Student: A tryptophan juts from a helix lined with charged residues on our target, the CMP/dCMP-type deaminase domain of Shigella flexneri tRNA-specific adenosine deaminase. How does our antibody Fv meet it?

The target is: FSHEYWMRHALTLAKRAWDEREVPVGAVLVHNNRVIGEGWNRPIGRHDPTAHAEIMALRQGGLVMQNYRLIDATLYVTLEPCVMCAGAMIHSRIGRVVFGARDAKTGAAGSL

The starting design is: VH: EVQLVESGGGLVQPGGSLRLSCAASGFTFSDYNMNWVRQAPGKGLEWVGQIYSKSYDSTTHYAESVKGRFTISRDDSKNSLYLQMNSLKTEDTAVYYCARNERHSLVLLAYWGQGTTVTVSS VL: DIVMTQTPLSLSVTPGQPASISCKSSQSVVFLTGLSLLNWVLQKPGQSPQRLIYEASYRASGVPDRFSGSGSGTDFTLKISRVEAEDVGVYYCMQGLTGYTFGQGTKLEIK

In silico complex, binder last:
Amino acid sequence: FSHEYWMRHALTLAKRAWDEREVPVGAVLVHNNRVIGEGWNRPIGRHDPTAHAEIMALRQGGLVMQNYRLIDATLYVTLEPCVMCAGAMIHSRIGRVVFGARDAKTGAAGSL
Amino acid sequence: EVQLVESGGGLVQPGGSLRLSCAASGFTFSDYNMNWVRQAPGKGLEWVGQIYSKSYDSTTHYAESVKGRFTISRDDSKNSLYLQMNSLKTEDTAVYYCARNERHSLVLLAYWGQGTTVTVSS
Amino acid sequence: DIVMTQTPLSLSVTPGQPASISCKSSQSVVFLTGLSLLNWVLQKPGQSPQRLIYEASYRASGVPDRFSGSGSGTDFTLKISRVEAEDVGVYYCMQGLTGYTFGQGTKLEIK
């Protein structure tokens, strides 16, 4: 599985946010080639200013891994994370973040 | 192999109700977003609505022409998609297809069933 | 609603000759920065629709190389380099950006 594969999956979640009239951001958290968390942006629909795609994905990942530390996981997100989400990524010890629209080849991740 | 089989079509009078079913097999149904699409006799295709997978809260969206009259639902334990049609009009006469989007890409309406015919006539 | 307009609505082609179908949207169907949510489907006589092209230019699995899609934004084209008898049917373009809307269809026949 490539970064493009996972970013295409994140785009399906961005489209979900779009269909709900949210800013179209999607996120997929991957560990050992398995999806452990998914999220799409929905702060308007949830009346929750923290209901960002990245936060949803990280929360699901913590439940799946039974650990708030998400070491060696990669977060794919369709748009560059905001300061709140970047802070959450640091606390989760996530191994990599890949962000960008649809071009995973040019959006290769740096570490947080 | 992916299979989608629609049923429940028939003849109904204007103002009546009808429920269509789509039986799914060959994939993990609960993971996929599903759609209804219709085709009036001798006419083109018209999207009716969609329902998201359970993990995305099974949220529904409808074409304006059917909003308030049609309800899409799913039963993941039976691998089944449903279309409840109320207050039927003669312009709802069509073949109704269920269709599946891909899960990991924006390939929309990737697989189609064979369709079931609804006739709304006085 | 985004209106999809196909031309021509009917096309009669000698086997082995090329065919071209135009699809124009009333507004851009680009999602994010460069992803055109434009599909082509084929409905063969007596059959349900089947996928052909997605994201304007990618052939679906099992679709022959003689089919190609191009275009972006609002103007799209489906080309068949050499029409064969099994290509007969009605071709629809569809946008998936805001609701799903289809073109009127283009009926392809063999002379």
């Amino acid at each position: 599985f490539s970064h493009e594969y996972w970013m295409r999956h994140a785009l399906t979640l961005a489209k979900r946010a779009w269909d709900e009239r949210e800013v179209p951001v999607g996120a997929v958290l991957v560990h050992n080639n398995r999806v452990i968390g998914e999220g799409w942006n929905r702060p308007i629909g949830r009346h929750d200013p923290t209901a960002h795609a990245e936060i949803m994905a990280l929360r699901q990942g913590g439940l799946v891994m039974q650990n708030y530390r998400l070491i060696d996981a990669t977060l794919y997100v369709t748009l560059e994370p905001c300061v709140m989400c970047a802070g959450a990524m640091i606390h989760s010890r996530i191994g990599r973040v890949v962000f960008g629209a649809r071009d995973a080849k040019t959006g290769a991740a740096g570490s947080l | 192999e992916v299979q989608l089989v629609e049923s429940g079509g028939g003849l109904v009078q204007p103002g009546g109700s009808l429920r269509l079913s789509c039986a799914a097999s060959g994939f993990t149904f609960s993971d996929y977003n599903m759609n209804w699409v219709r085709q009036a006799p001798g006419k083109g295709l018209e999207w009716v609505g969609q329902i998201y997978s359970k993990s995305y809260d099974s949220t529904t969206h409808y074409a304006e022409s059917v909003k308030g009259r049609f309800t899409i639902s799913r039963d993941d334990s039976k691998n089944s998609l449903y279309l409840q049609m109320n207050s039927l009009k003669t312009e709802d006469t069509a073949v109704y297809y269920c269709a599946r989007n891909e899960r990991h890409s924006l390939v929309l309406l990737a697989y189609w069933g064979q369709g079931t015919t609804v006739t709304v006539s006085s | 609603d985004i209106v999809m307009t196909q031309t021509p609505l009917s096309l009669s082609v000698t086997p082995g000759q090329p065919a071209s179908i135009s699809c124009k949207s009333s507004q851009s169907v680009v999602f994010l920065t460069g992803l055109s949510l434009l599909n082509w489907v084929l409905q063969k006589p007596g059959q349900s629709p089947q996928r052909l092209i997605y994201e304007a230019s990618y052939r679906a699995s099992g679709v022959p190389d003689r089919f190609s899609g191009s275009g972006s934004g609002t103007d799209f084209t489906l080309k068949i380099s050499r029409v064969e008898a099994e290509d007969v049917g009605v071709y629809y373009c569809m946008q998936g950006l805001t609701g799903y809307t289809f073109g009127q269809g283009t009926k392809l026949e063999i002379k």

Tutor: Everything said here about structure and binding is computed, not measured. Numbering is sequential along each chain; antibody residues are marked heavy or light, and the others are the target's. Light Phe31 and light Leu97 lie against that tryptophan, Trp18, while heavy CDR2 reaches Arg16, Asp19 and Trp40. This design is our first template, the best so far against which each mutant is judged.

Student: What does heavy Ser55→Trp/Thr59→Lys/Leu106→Met do? The serine grazes Glu38 and Trp40, the threonine hydrogen-bonds to Arg16, and the leucine rests on Leu11, Thr12 and Lys15.

Tutor: Predicted affinity falls sharply, and no reliable pose emerges. Lysine may repel Arg16, but the three effects cannot be separated.

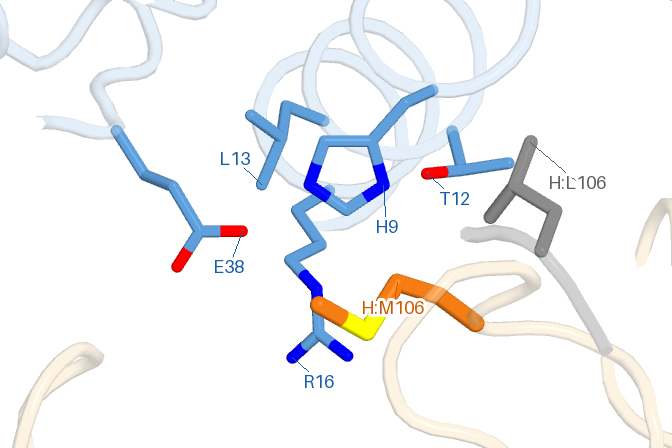
Heavy Leu106→Met is overlaid near target Thr12 and Leu13, with the old side chain gray, the new one orange and target residues blue. Only one of the repeated predictions is pictured each time, with dashes for its possible hydrogen bonds; the text follows the consensus of the predictions, so the two can differ.

Student: And heavy Ser55→Arg/Tyr56→Leu/Asp57→Glu? The tyrosine contacts Leu13, Arg16, Glu38 and Trp40; the aspartate pairs with Arg42 and Arg46.

Tutor: This mutant is expected to be a stronger binder and becomes the template. Heavy Arg55 forms a salt bridge with Glu38, and heavy Leu56 still covers Leu13 and Trp40. Heavy Glu57 keeps both arginine partners while adding Arg16 and Trp40, so its longer reach may suit this basic patch.

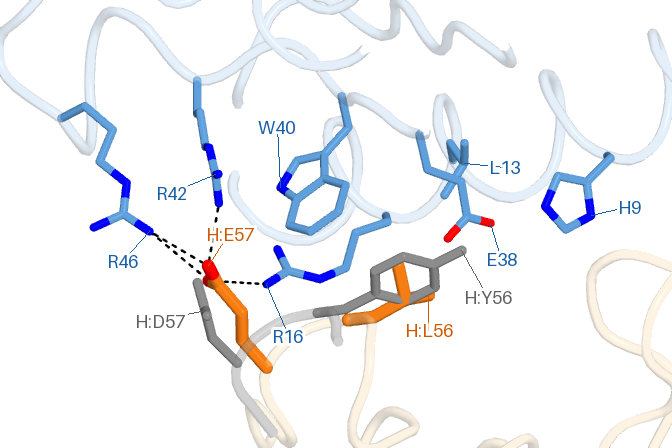
Heavy Tyr56→Leu/Asp57→Glu appears with target Leu13, Arg16, Trp40 and Arg42.

Student: What about heavy Arg55→Ile/Glu57→Gln at those salt bridges, with light Thr33→Gln, where the threonine skims Arg102?

Tutor: Predicted affinity falls. Heavy Ile55 hardly reaches Glu38, and heavy Gln57 keeps only Trp40 and a hydrogen bond to Arg42. Light Gln33 meets Leu11, but the lost charge pairs probably outweigh that.

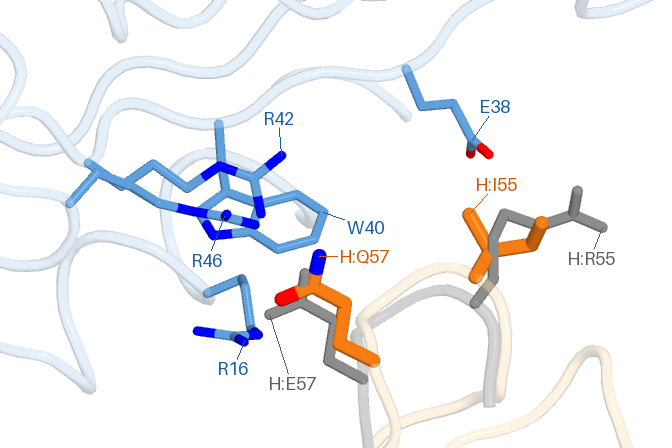
Heavy Arg55→Ile/Glu57→Gln is shown with target Glu38, Trp40 and Arg42.

Student: How about heavy Glu57→Tyr/Arg103→Asn/His104→Asp with light Glu55→Asp? The arginine brushes Thr12, the histidine contacts Tyr5, Arg8 and His9, and light Glu55 pairs with Arg8.

Tutor: These edits are predicted to impair binding greatly. Heavy Tyr57 offers hydrogen bonds in place of salt bridges, heavy Asp104 leaves Tyr5 and His9, and the shorter light Asp55 loses Arg8. Giving up charge pairs in both chains is a likely cause.

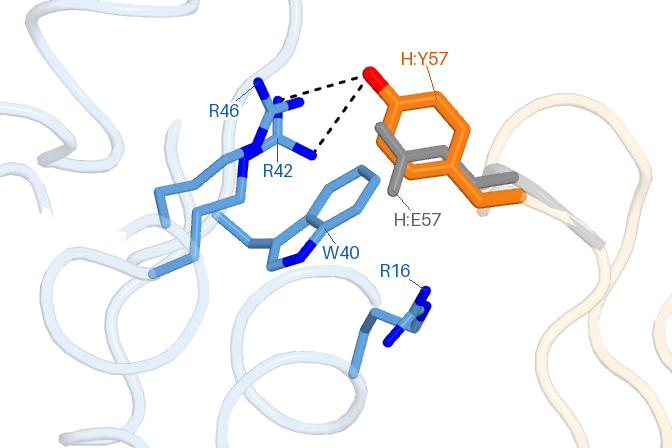
Heavy Glu57→Tyr is drawn among target Arg16, Trp40, Arg42 and Arg46.

Student: And heavy Arg55→Ser/His104→Asn with light Gly96→Asn? The glycine makes a backbone hydrogen bond to Lys15.

Tutor: The mutant is expected to be a weaker binder. Heavy Ser55 trades the Glu38 salt bridge for a hydrogen bond, heavy Asn104 bonds to Tyr5 and His9, and light Asn96 retains Lys15. Such modest shifts do not clearly explain the decline.

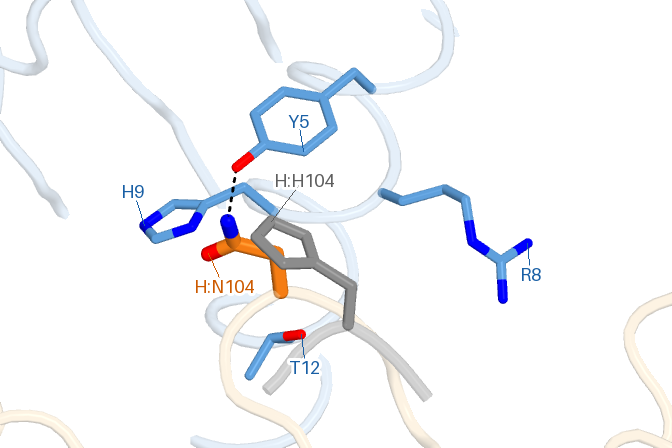
Heavy His104→Asn appears beside target Tyr5, Arg8 and His9.

Student: What follows from heavy Tyr52→Trp/Leu56→Gln/Thr59→Asp/Ser105→Phe? The first three all contact Arg16, the tyrosine also bonds to Asp19, and the serine just reaches Arg8.

Tutor: Predicted affinity falls steeply, with no trustworthy pose. Larger rings might crowd the helix, and polar glutamine may cover Leu13 and Trp40 poorly, but both ideas are conjecture.

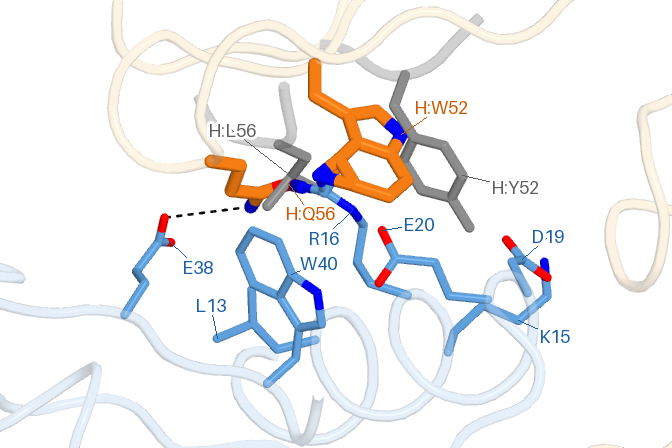
Heavy Tyr52→Trp/Leu56→Gln is shown with target Leu13, Arg16, Asp19 and Trp40.

Student: Consider heavy Arg55→Asp, opposite Glu38, with light Thr33→Glu/Leu97→Pro. The leucine holds Trp18 through packing and a backbone hydrogen bond.

Tutor: A much weaker binder is expected, and its placement is uncertain. Aspartate could repel Glu38, while proline could distort the loop beside Trp18.

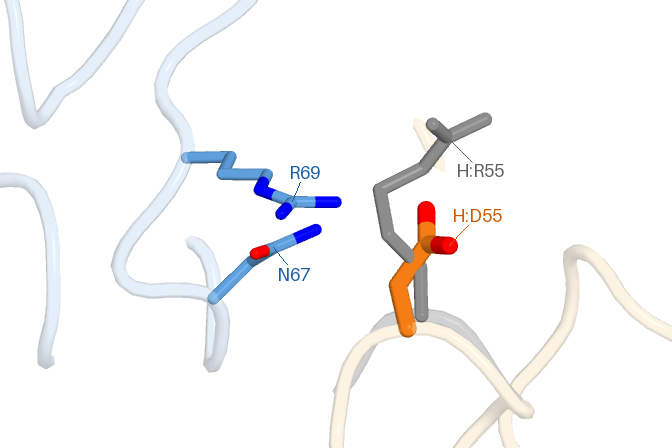
Heavy Arg55→Asp is overlaid with target Asn67 and Arg69 in view.

Student: What of heavy Arg55→Thr with light Phe31→Val/Thr33→Tyr? The phenylalanine nestles among Ala14, Lys15, Trp18 and Pro24.

Tutor: Predicted affinity is about unchanged, so the template stays. Heavy Thr55 hydrogen-bonds to Glu38. Light Val31 makes no lasting contact, but light Tyr33 lies against Leu11, Thr78, Ala101 and Arg102 and bonds to the target backbone. One ring's gain may offset the other's loss.

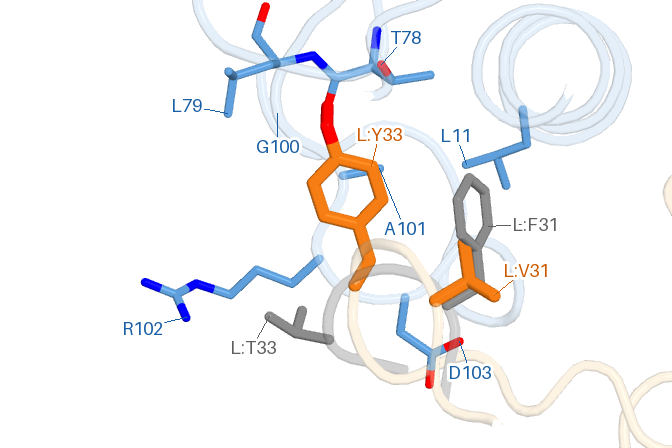
Light Phe31→Val/Thr33→Tyr appears with target Leu11, Thr78, Ala101 and Arg102.

Student: And heavy Ser105→Thr with light Thr33→Phe/Gly96→Tyr? The first two only graze Arg8 and Arg102, respectively, and the glycine bonds to Lys15.

Tutor: Predicted affinity rises, making this the template. Light Phe33 settles against Leu11, Thr78, Gly100 and Ala101, this time with light Phe31 still present. Light Tyr96 keeps the backbone bond, and heavy Thr105 skims Thr12. The added nonpolar packing plausibly helps, though no edit is isolated.

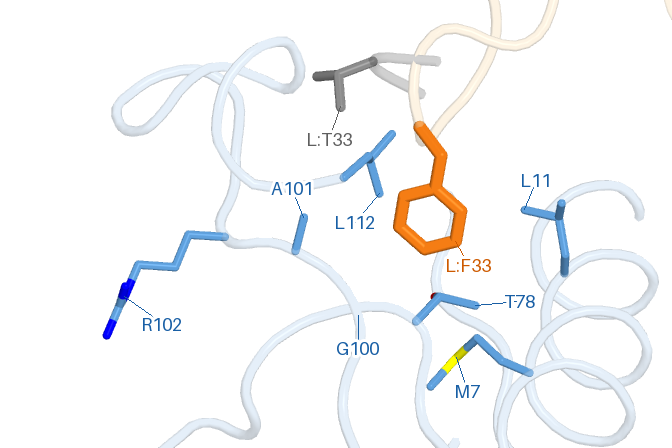
Light Thr33→Phe is drawn with target Met7, Leu11, Thr78 and Gly100.

Student: How does heavy His104→Asn/Leu108→Val with light Leu35→Ile/Ser36→Asn fare? The histidine contacts Tyr5 and His9, light Leu35 brushes Leu11, and the other two lack stable target contacts.

Tutor: The combination is predicted to improve binding and is carried forward as the template. Heavy Asn104 holds His9, light Ile35 grazes Arg8 and Leu11, and the other two remain unengaged. Elsewhere, heavy Glu57 regains an Arg16 salt bridge missing from the previous template. The benefit may be indirect, since the edited residues' contacts do not explain it.

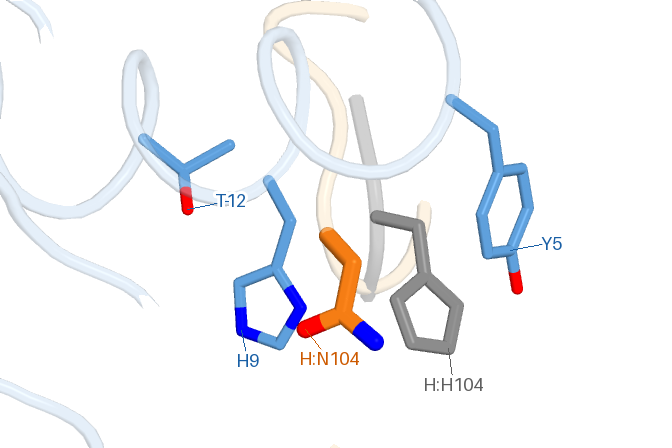
Heavy His104→Asn is shown near target Tyr5, His9 and Thr12.

Student: What about heavy Phe29→Leu/Arg55→Ser with light Tyr58→Asn/Tyr96→Asn? Only heavy Arg55 and light Tyr96 engage the target, at Glu38 and Lys15.

Tutor: Predicted affinity holds roughly level, and the template stands. Heavy Ser55 gives up the salt bridge, suggesting it is dispensable here. Light Asn96 keeps the Lys15 bond, as befits a backbone interaction.

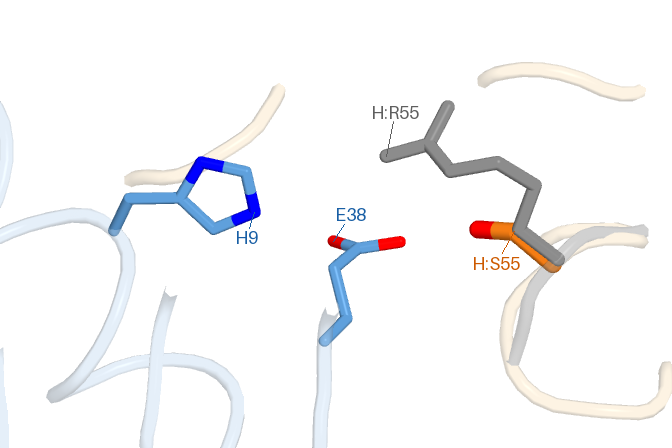
Heavy Arg55→Ser appears with target His9 and Glu38.

Student: And heavy Tyr52→Arg/Asn104→Tyr with light Phe31→Val/Tyr96→Glu? Their present partners include Asp19, His9, Trp18 and Lys15, respectively.

Tutor: This set is predicted to impair binding severely, leaving no dependable pose. Arginine may be unwelcome beside Arg16, and valine probably sacrifices the packing around Trp18.

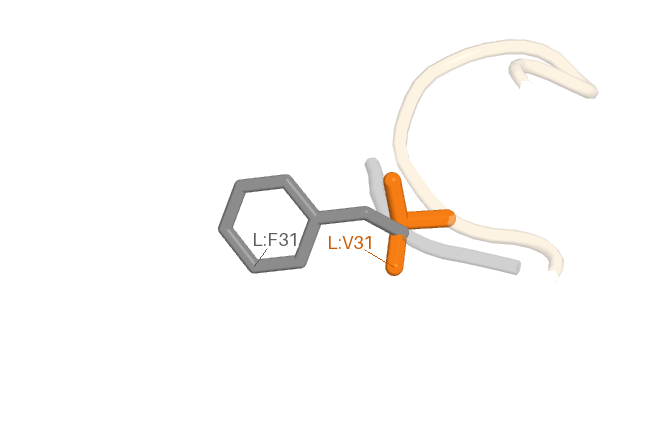
Light Phe31→Val is seen in a close-up overlay.

Student: Take heavy Leu56→Trp/Asn104→His with light Phe31→Glu/Leu97→Trp. The heavy residues contact Arg16, Trp40 and His9; both light residues touch Trp18.

Tutor: Predicted affinity falls a long way, and the pose is too uncertain to read contacts from. Putting a charge and a bulkier ring beside Trp18 may spoil its nonpolar fit.

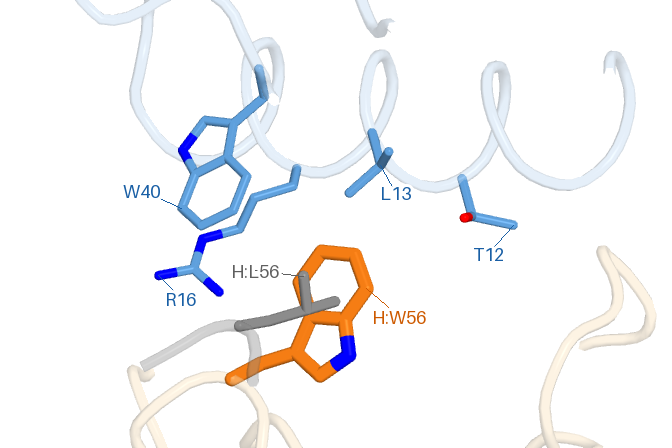
Heavy Leu56→Trp is drawn with target Leu13, Arg16 and Trp40.

Student: What happens with heavy Thr105→Ser and light Phe33→Gly/Ile35→Leu? The phenylalanine now covers Met7, Leu11, Thr78 and Gly100; the others make glancing contacts.

Tutor: A slightly weaker binder is expected. Light Gly33 merely skims Ala101, while heavy Ser105 gains a backbone hydrogen bond to Thr12. Losing the ring probably costs something, perhaps cushioned by that bond.

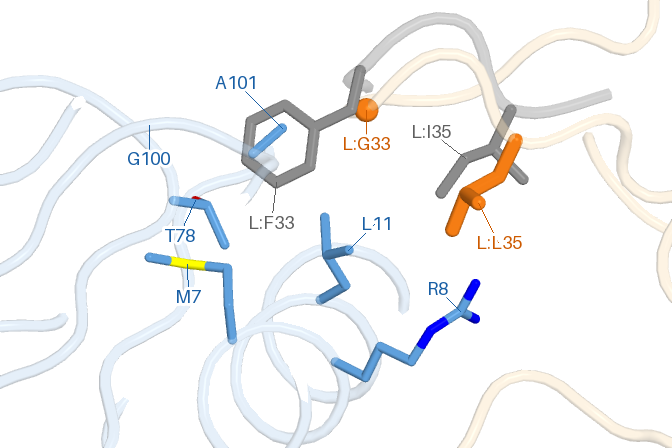
Light Phe33→Gly/Ile35→Leu appears with target Met7, Leu11, Thr78 and Ala101.

Student: And heavy Phe29→Leu/Arg55→Ser/Arg103→Leu with light Tyr58→Asn? Of these, only heavy Arg55 has a persistent partner, Glu38.

Tutor: Predicted affinity scarcely moves, and the template is kept. Heavy Ser55 just brushes Glu38 and Trp40, and the rest stay unengaged. Again, that salt bridge seems optional.

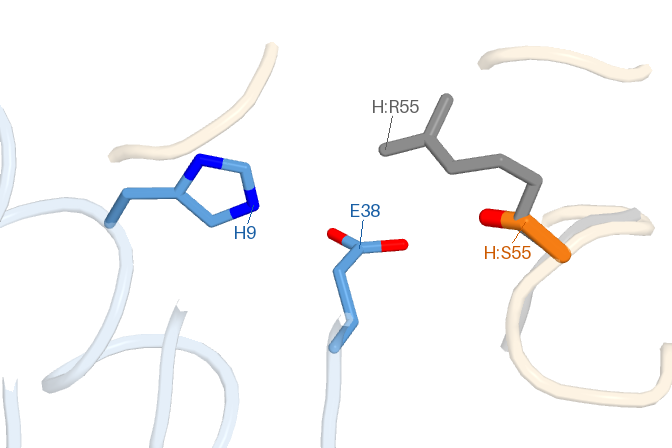
Heavy Arg55→Ser is shown beside target His9 and Glu38.

Student: Which design comes out on top?

Tutor: The current template, which is expected to be a far stronger binder than the starting design. It carries heavy Ser55→Arg/Tyr56→Leu/Asp57→Glu/His104→Asn/Ser105→Thr/Leu108→Val and light Thr33→Phe/Leu35→Ile/Ser36→Asn/Gly96→Tyr.

Its sequence is: VH: EVQLVESGGGLVQPGGSLRLSCAASGFTFSDYNMNWVRQAPGKGLEWVGQIYSKRLESTTHYAESVKGRFTISRDDSKNSLYLQMNSLKTEDTAVYYCARNERNTLVVLAYWGQGTTVTVSS VL: DIVMTQTPLSLSVTPGQPASISCKSSQSVVFLFGINLLNWVLQKPGQSPQRLIYEASYRASGVPDRFSGSGSGTDFTLKISRVEAEDVGVYYCMQYLTGYTFGQGTKLEIK

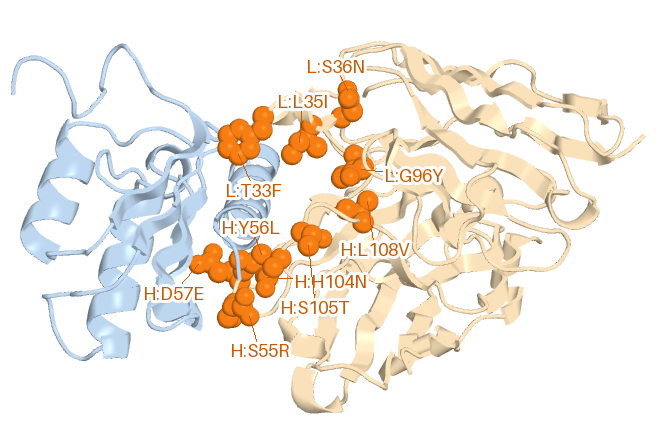
The whole complex shows the target in pale blue, the antibody in pale orange and the changed side chains as orange spheres.

Student: So what does this target want from a binder?

Tutor: The predictions favor nonpolar cover along the helix: light Phe31 and light Leu97 around Trp18, heavy Leu106 over Leu11, and an aromatic ring at light position 33 reaching toward Thr78. Heavy Leu56 similarly covers Trp40.

They also favor acids long enough to reach the target's arginines, with heavy Glu57 facing Arg16 and Arg42, and light Glu55 facing Arg8. Neutral hydrogen-bonding side chains complete the interface: heavy Gln50 and heavy Tyr52 for Asp19, heavy Thr59 for Arg16, and heavy Asn104 for His9. Heavy position 55 accepts arginine or serine, and light position 96 makes its bond through the backbone.

The predictions discourage removing those acids, adding positive charge beside Arg16 or negative charge opposite Glu38, and placing proline, charge or extra bulk against Trp18. Every mutant combines several edits, so each single-position preference remains an inference.